The target is a protein from Thermodesulfobacteriota related to the two-component system response regulators of the Che family.

Target sequence: MKILIIDDTRLSRMMLMKRMPEKIRNTATIIQGENGQEAVDLYREHSPDILFLDLTMPVMDGFEALTLIMAHDPQAIVYIVTADVQAKSKEKVVASGATEMEAKPISAERLTEILASLPESA

Starting nanobody, numbered sequentially along the chain like the target: QVQLQESGGGLVQPGGSLRLSCAASGFTFSDYNSRWYRQAPGEEREFVAFITSNGGIINYADSVKGRFTISRDNGKNTLYLQMNSLKPEDTAVYFCVAGKKGEPSSWGQGTQVTVSS

The predicted pose of the binder on its target:
């Protein structure tokens, strides 16, 4: 399982990893990035099974990164994880193809539910 | 070669129902996530619904939640969109999308849905 985590805040990335089920945290390939450009580049390079994407980031924000990733891979599984869950932001990201928008911090229970729902790798 | 063919579109009155099908060939459809998109004249293509290969994750655009249902039959290599309580704003060409992981996705040719009295 390849997991891509994109957030400009190191603490946010570490806390997300800490909240993963221990088995997944210890066996998954976890790839990290700090901005939207890295999100696009790393997605294209690694073809992750799931992307956790922050919205507010320097260089390229999460809205633009989401658009580029969905244009590249319409089958991408992208969870937006953000401190601001305004209704307009949710409408925009879902319209762009995001799987769901989650408020920061994402709970360990919710993260376990999401990761358990992923298709198994062939 | 991945190939997708939509069917089931047509003219329907407001409040009516249609069921779209997307037949997949040239690949093992059960390995692929799939989506429905739609595009009205003069507008950008709009996401409608998403289903993972195992059906474990399903998501809809807010504008169709509660009215549309995405499903798949992996034994028949077919994706479905059940559209109920249709409105004139649902008028569009509907496209299915599927792709192999790590490769460009394939799009169908589209099927026209027209909701009008």
């Amino acid at each position: 399982m390849k997991i891509l985590i994109i957030d400009d805040t190191r603490l946010s990335r570490m806390m997300l990893m800490k909240r993963m089920p221990e088995k997944i945290r210890n066996t998954a390939t976890i790839i990290q990035g700090e901005n939207g450009q890295e999100a696009v580049d790393l997605y294209r390079e690694h073809s992750p099974d799931i992307l956790f994407l922050d919205l507010t980031m320097p260089v390229m924000d999460g809205f633009e990164a989401l658009t580029l990733i969905m244009a590249h891979d319409p089958q991408a599984i992208v969870y937006i994880v953000t401190a601001d869950v305004q209704a307009k932001s949710k409408e925009k990201v879902v319209a762009s193809g995001a799987t769901e928008m989650e408020a920061k911090p994402i709970s360990a229970e919710r993260l376990t539910e999401i990761l358990a729902s992923l298709p198994e790798s062939a | 070669q991945v190939q997708l063919q939509e069917s089931g579109g047509g003219l329907v009155q407001p409040g009516g129902s249609l069921r779209l099908s997307c037949a997949a060939s040239g690949f093992t459809f059960s390995d692929y996530n799939s989506r429905w998109y739609r595009q009205a004249p003069g507008e950008e293509r709009e996401f409608v619904a998403f289903i993972t290969s195992n059906g474990g994750i399903i998501n809809y655009a807010d504008s169709v939640k509660g009215r549309f249902t995405i499903s798949r039959d992996n034994g028949k290599n077919t994706l479905y969109l059940q559209m109920n309580s249709l409105k004139p704003e649902d008028t569009a060409v509907y496209f299915c999308v599927a792709g192999k992981k790590g490769e460009p996705s394939s799009w169908g040719q589209g099927t026209q849905v027209t909701v009008s009295s």

All structures and effects described here come from computation, and none was determined by experiment.

The model says that Lys101→Pro with Gly102→Ser, both in the binder's CDR3, greatly weakens the interface relative to the starting design. Lys101 originally forms a salt bridge with target Asp49 and rests against target Ser47, which Gly102 only grazes. The variant has no reliable pose. Proline cannot keep the charge pair and serine restricts the backbone more than glycine, but this variant does not separate their effects.

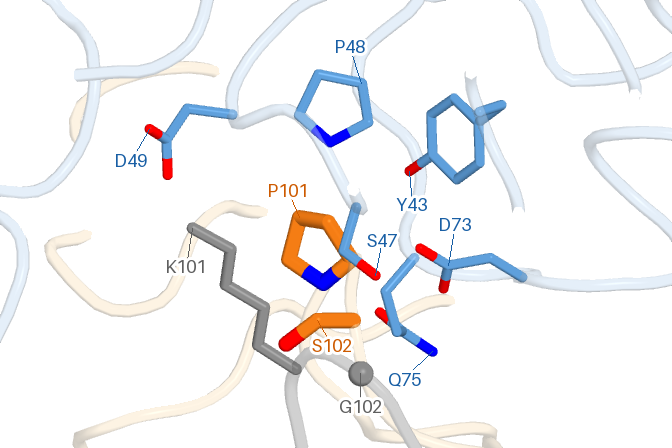
Lys101→Pro and Gly102→Ser laid onto the earlier pose near target Ser47 and Asp49, with old side chains in gray, new ones in orange and target residues in blue. The close-ups each come from a single predicted structure, whose polar contacts are dashed; the discussion ignores those that don't recur across predictions.

Predicted binding drops sharply given Ser34→Asn in CDR1 and Ser53→Ala in CDR2. The binder's Ser34 hydrogen-bonds through its backbone to target Gln75, while Ser53 hardly reaches target Pro119. Position 34 usually points into a nanobody's core, where a polar amide may sit badly, although either replacement could explain why the model cannot place this variant.

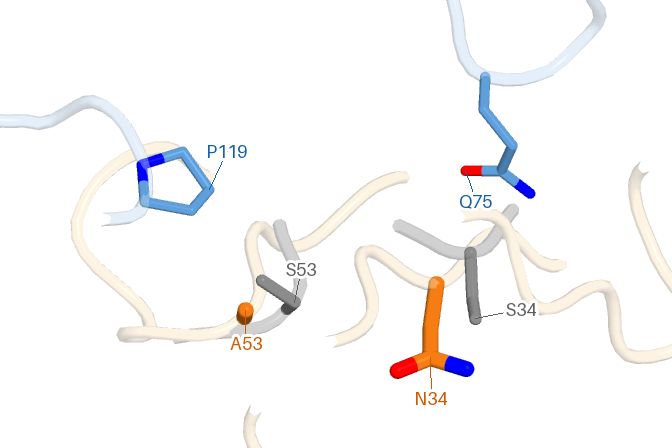
Ser34→Asn and Ser53→Ala, with target Gln75 and Pro119.

Modeling suggests that, upon Lys101→Pro alone, the starting binder loses much of its affinity. The pose is again uncertain, so Gly102→Ser is not needed for the earlier loss. In this background, the lysine's salt bridge to target Asp49 probably anchors CDR3, and the neighboring binder residues may be unable to accommodate a rigid proline.

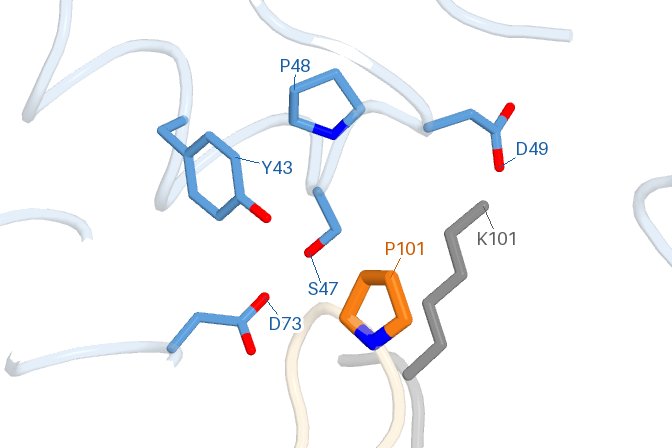
Lys101→Pro, with target Tyr43, Ser47 and Asp49.

From what the model says, Gly99→Leu in CDR3 likely diminishes binding greatly. The binder's glycine lies at the edge of contact with target Gln75, and the leucine variant has no dependable placement. A branched hydrocarbon may crowd this polar stretch of the target or distort the base of the binder's loop.

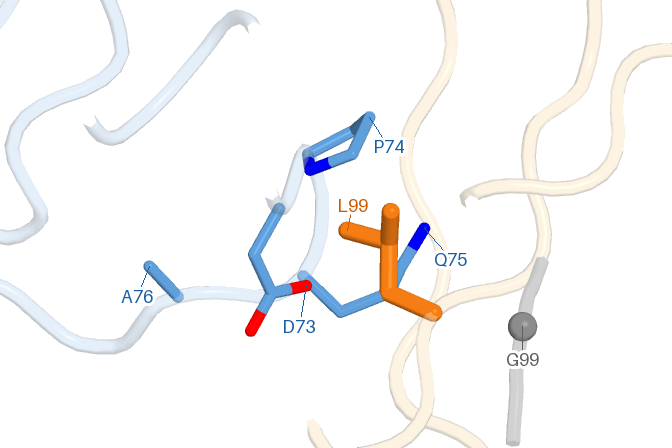
Gly99→Leu laid onto the earlier pose, with target Asp73, Pro74, Gln75 and Ala76.

Following Ser34→Met in CDR1 and Lys100→Gly in CDR3, the complex is predicted to be more stable, and this variant becomes the running best. Neither new residue contributes much directly: Met34 lacks the serine's backbone bond to target Gln75, and Gly100 just brushes target Pro74, where the lysine had no lasting contact.

Instead, the pose shifts. The binder's Asn33 gains a backbone hydrogen bond to target Gln75, its Phe50 settles against target Thr99, and its Asp62 forms a salt bridge with target Lys90. In exchange, binder Arg35 gives up its packing on target Pro74 and its bond to the target's Ala76 backbone, and binder Phe47 leaves target Gly97. Methionine may fill the nanobody's core better and glycine may free the loop, but neither can be credited alone.

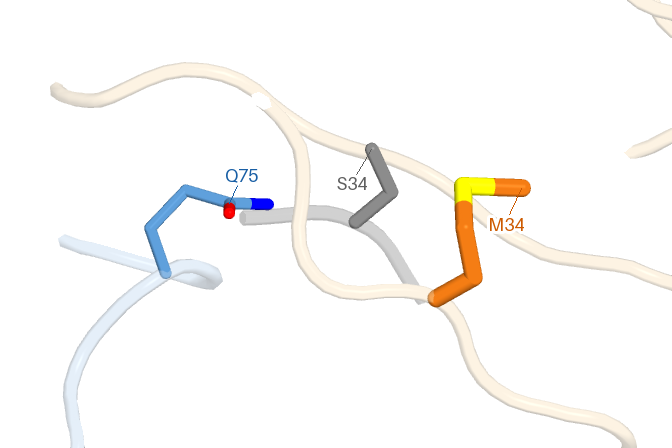
Ser34→Met, with target Gln75.

The model says that Gly102→Ser greatly weakens the interface of this new running best. Here the binder's Gly102 makes a backbone-to-backbone hydrogen bond with target His72. Serine keeps no steady contact, and the neighboring Lys101 loses its hydrogen bond to target Ser47. This CDR3 turn probably depends on backbone angles that glycine adopts most easily.

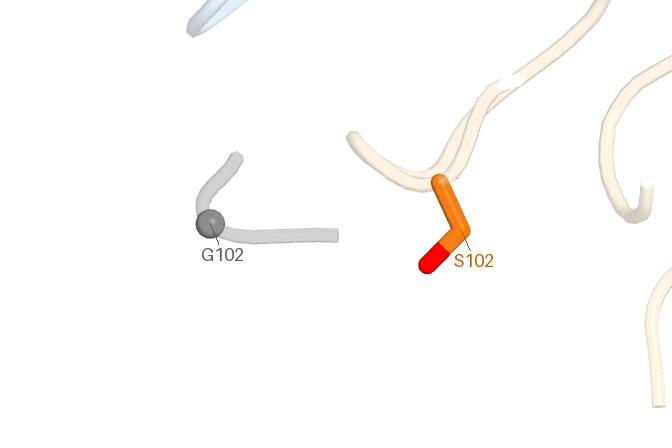
Gly102→Ser, with the old binder laid onto the new pose and no target residue close enough to be drawn.

Given Glu103→Tyr in CDR3, computed binding falls steeply. The binder's glutamate only skims target Pro74, and the tyrosine variant cannot be positioned with confidence. Aromatic rings often stack well on proline, but nothing indicates such a gain here, and the slight original contact does not explain the size of the loss.

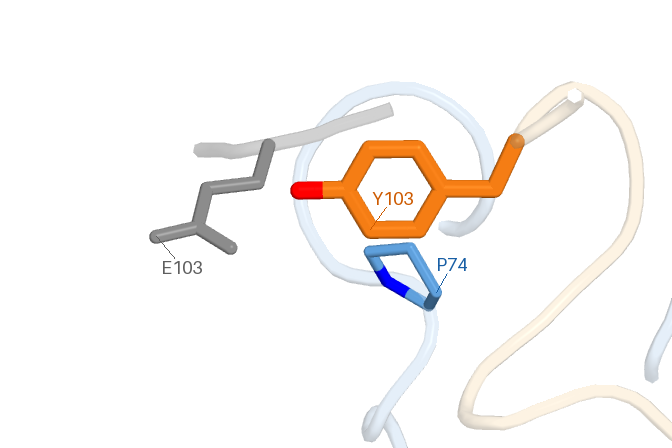
Glu103→Tyr laid onto the earlier pose, with target Pro74.

Modeling suggests that, upon Asp31→Asn in CDR1 together with Glu103→Tyr, the binder loses affinity relative to the running best. Its positions 31 and 103 remain in marginal contact with target Gln75 and Pro74, respectively. Binder Gly100 gains a backbone bond to target Pro74, but Gly99 loses its bond to target Gln75, and Lys101 lets go of target Ser47 and His72. The loss is smaller than with tyrosine alone, so Asn31 appears to soften it, for reasons the contacts leave unclear.

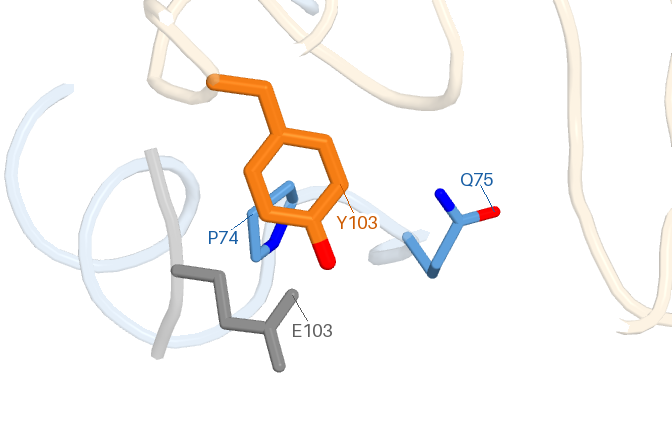
Glu103→Tyr, with the old binder laid onto the new pose, beside target Pro74 and Gln75.

From what the model says, Asn33→Gln in CDR1 with Gly56→Tyr in CDR2 likely reduces binding severely. The binder's Asn33 lies against target Gln75 and hydrogen-bonds to it through both backbone and side chain, whereas Gly56 scarcely meets target Ser117. No credible pose emerges. Glutamine's extra methylene could misplace the amide, though the bulk added at position 56 may matter as much.

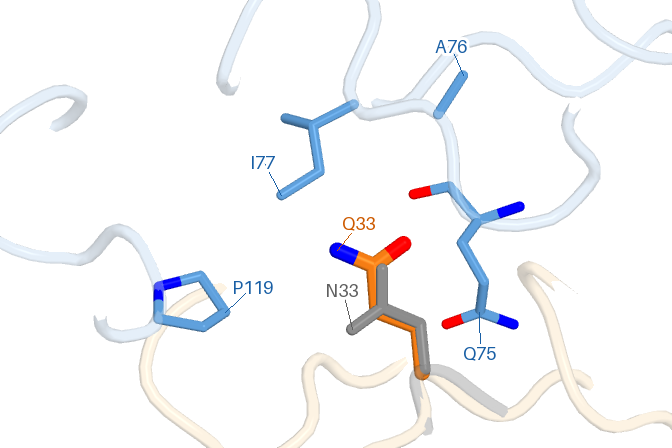
Asn33→Gln laid onto the earlier pose, with target Gln75, Ala76, Ile77 and Pro119.

Following Asn54→Arg in CDR2, the modeled complex is far less stable. The binder's asparagine hydrogen-bonds to the backbone of target Ser117 and leans on target Pro119. Arginine leaves the pose unresolved, perhaps because its long, charged side chain cannot reproduce the short reach of the amide.

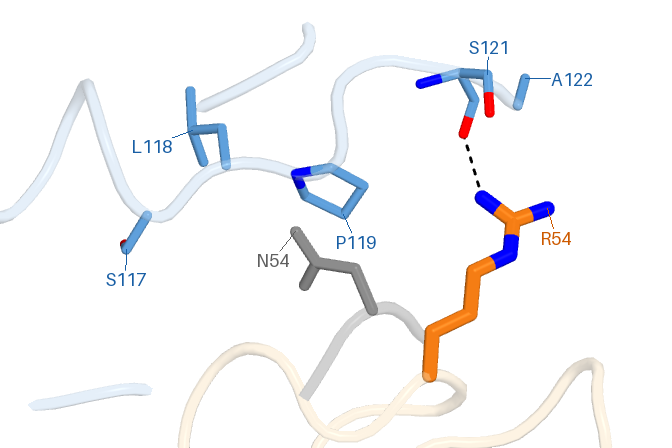
Asn54→Arg, with target Ser117, Leu118 and Pro119.

The model says that Asn33→Tyr makes the interface much weaker, and it offers no trustworthy pose. A large ring replaces the binder amide that bonds to the backbone of target Gln75. Taken with the variant containing glutamine, this suggests that the position needs a compact polar side chain.

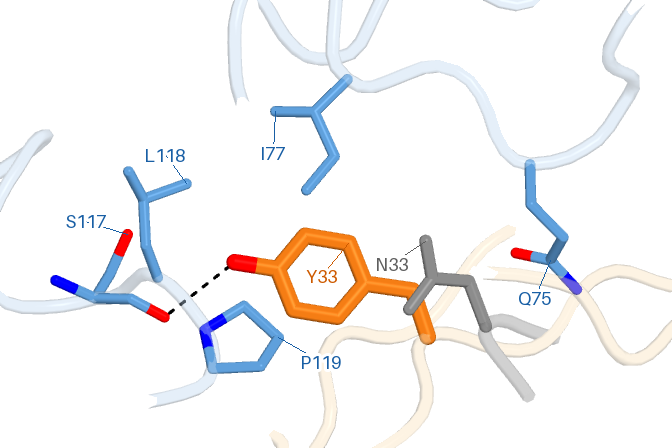
Asn33→Tyr, with target Gln75, Ile77 and Pro119.

Predicted binding declines greatly given Ile57→Phe in CDR2. The binder's isoleucine nestles against target Ser117 and Leu118, while the phenylalanine variant finds no settled position. Both side chains are hydrophobic, so shape is the likely difficulty: a broad, flat ring may not fit where the smaller branched chain does.

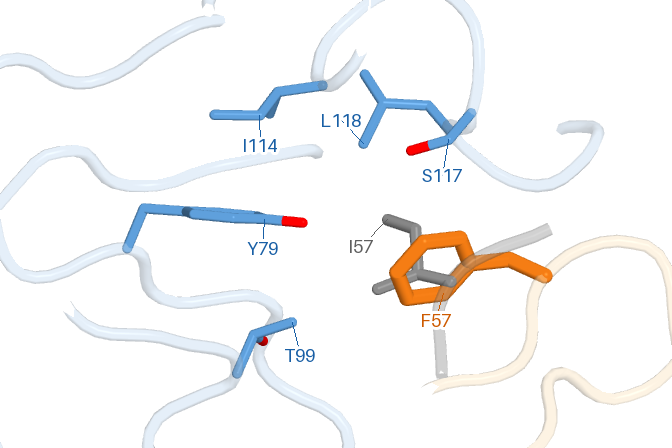
Ile57→Phe, with target Tyr79, Ser117 and Leu118.

Modeling suggests that, upon Asp31→Asn and Tyr32→Phe in CDR1, the binder suffers a large loss of affinity. Its Tyr32 rests on target Gln75, with Asp31 at the fringe of the same residue. The pair removes a hydroxyl and a negative charge, and the pose becomes uncertain. Since Asn31 did no evident harm alongside Tyr103, the missing hydroxyl is a plausible cause, but it is not tested alone.

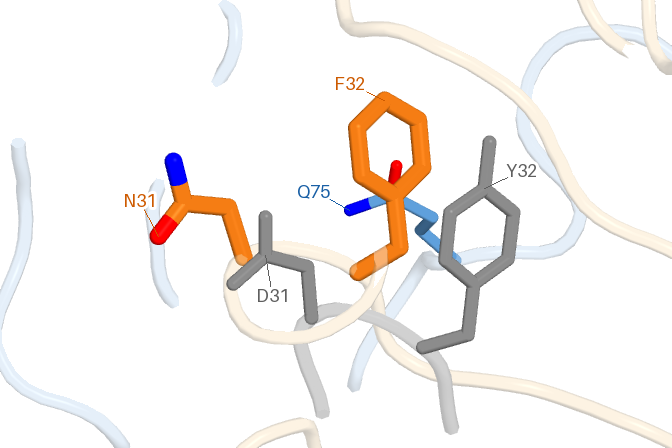
Tyr32→Phe and Asp31→Asn, with target Gln75.

From what the model says, Phe50→Tyr in CDR2 with Ser105→Asn in CDR3 likely impairs binding greatly. The binder's Phe50 presses on target Thr99, and Ser105 makes only glancing contact with target Pro74. Both replacements enlarge a side chain, and either might account for the lack of a reliable pose.

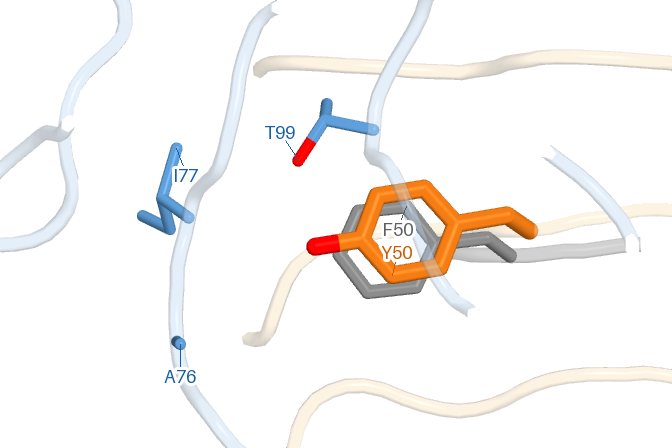
Phe50→Tyr, with target Ala76, Ile77 and Thr99.

Following Gly99→Tyr and Glu103→Val in CDR3, the complex is expected to be much less stable, and its arrangement is unclear. In the running best, Gly99 bonds through its backbone to target Gln75, while Glu103 is peripheral to target Pro74. As with leucine, bulk at binder position 99 may obstruct a close backbone approach, although the valine could also contribute.

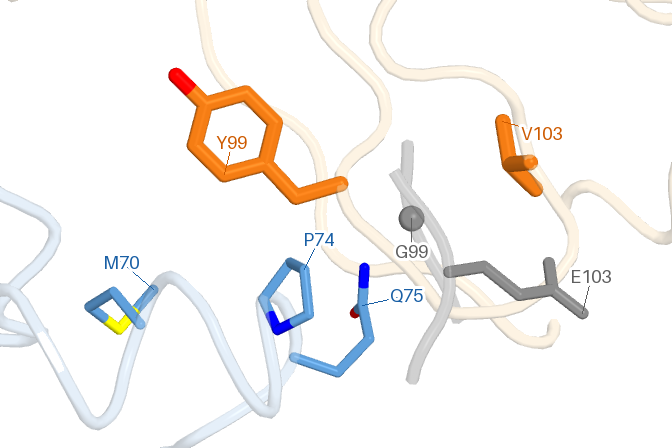
Gly99→Tyr and Glu103→Val laid onto the earlier pose, with target Met70, Pro74 and Gln75.

The model says that Ser53→Gly with Asn54→Thr in CDR2 weakens the interface substantially, leaving no convincing pose. The binder's Ser53 has little contact with target Pro119, but Asn54 supplies the hydrogen bond to the target's Ser117 backbone. Threonine may be too short to make it, just as arginine may be too long, and glycine could also loosen the loop.

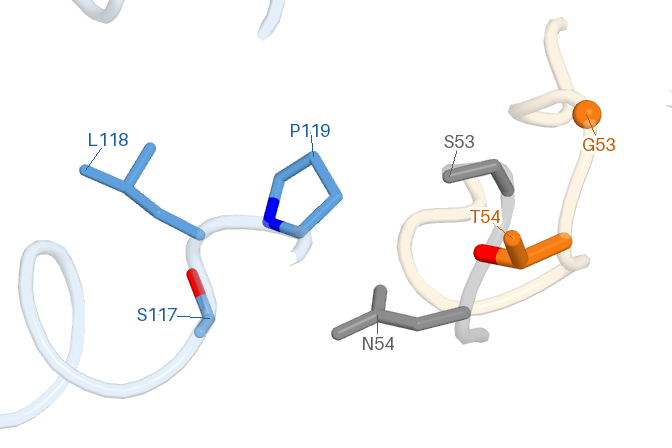
Asn54→Thr and Ser53→Gly, with target Ser117, Leu118 and Pro119.

Given Phe50→Tyr alone, predicted binding again drops steeply and the pose is undetermined. One added hydroxyl on the binder is therefore enough, without Ser105→Asn. The ring lies against target Thr99, and the hydroxyl may be crowded there or buried without a hydrogen-bonding partner.

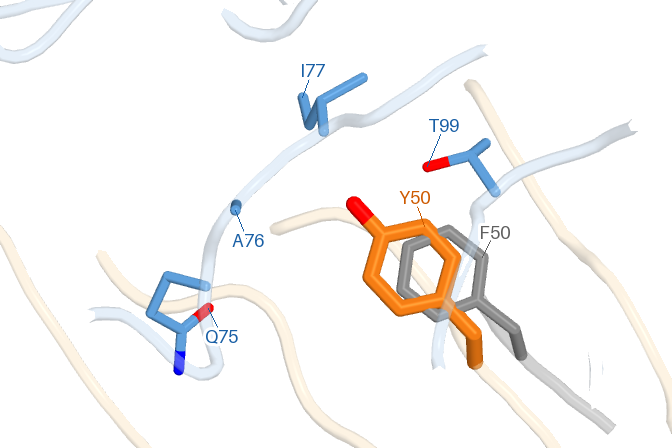
Phe50→Tyr, with target Gln75, Ala76, Ile77 and Thr99.

Modeling suggests that, upon Thr52→Tyr in CDR2, the binder loses a great deal of affinity. Its small threonine sits against target Pro119, and the variant cannot be reliably placed. The ring probably needs more room than this part of the target offers.

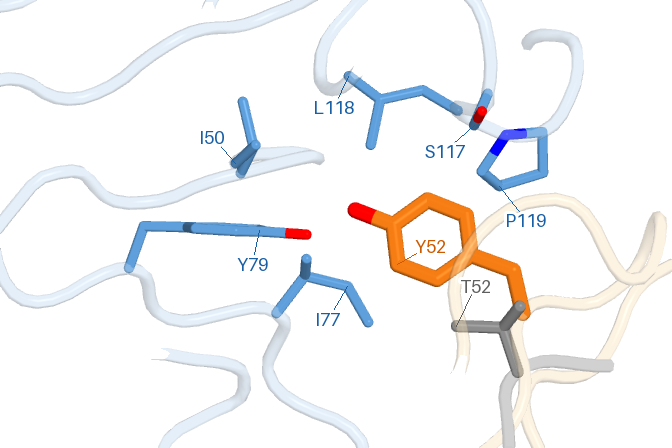
Thr52→Tyr, with target Ile77, Tyr79, Leu118 and Pro119.

From what the model says, Lys101→Pro, now made alongside Met34 and Gly100, likely enhances binding greatly, and the variant becomes the running best. In this background the lysine has no salt bridge to target Asp49. It hydrogen-bonds to target Ser47 and lies along target His72 and Asp73. Proline instead packs against target Ser96 and Gly97, a different patch of the surface.

The binder's Gly100 gains a backbone-to-backbone bond with target Pro74, its Arg35 comes to rest on target Gly97, and its framework Tyr37 meets target Ala95. These gains appear to outweigh the lost bonds from binder Arg35, Gly99 and Gly102 to target Pro74, Gln75 and His72, respectively. The same replacement was strongly unfavorable in the starting design, so its value depends on context. Plausibly there is now less to lose, and the adjacent glycine allows the loop to bend around the proline.

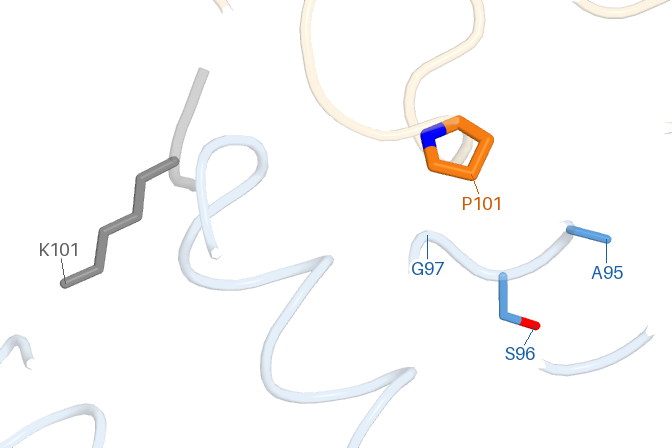
Lys101→Pro, with the old binder laid onto the new pose, beside target Ala95, Ser96 and Gly97.

The best design overall carries Ser34→Met, Lys100→Gly and Lys101→Pro. It is predicted to bind far better than the starting nanobody, and its interface is modeled with confidence.

Final sequence: QVQLQESGGGLVQPGGSLRLSCAASGFTFSDYNMRWYRQAPGEEREFVAFITSNGGIINYADSVKGRFTISRDNGKNTLYLQMNSLKPEDTAVYFCVAGGPGEPSSWGQGTQVTVSS

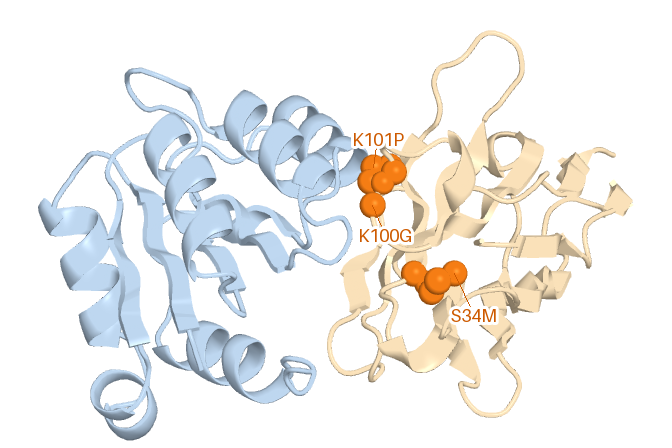
The whole final complex, with the target in pale blue, the binder in pale orange and the side chains that differ from the start as orange spheres.

The predictions favor a binder that approaches this target closely and hydrogen-bonds to its exposed backbone. Target Gln75 is held by binder Asp31, Tyr32 and Asn33, with a compact amide preferred at 33. The target's Val94 to Gly97 stretch receives hydrogen bonds from binder Arg35 and Tyr37, and nonpolar packing from Phe47 and Pro101. Target Thr99 takes an unsubstituted ring at binder position 50 and a hydrogen bond from binder Asn59. Target Ser117 to Pro119 suits the modest side chains of binder Thr52, Asn54 and Ile57. Binder Asp62 pairs with target Lys90, while the like charge of nearby binder Lys65 remains untested.

In CDR3, the predictions favor glycine at 99, 100 and 102, with proline at 101 only once Met34 and Gly100 are in place. They disfavor new aromatic rings at binder positions 33, 52, 57 and 103, a hydroxyl on the ring at 50, arginine at 54 and bulk at 99. On this surface, the modeled gains come with rearranged contacts and a better-placed loop, and none comes from simply enlarging a side chain that already packs against the target.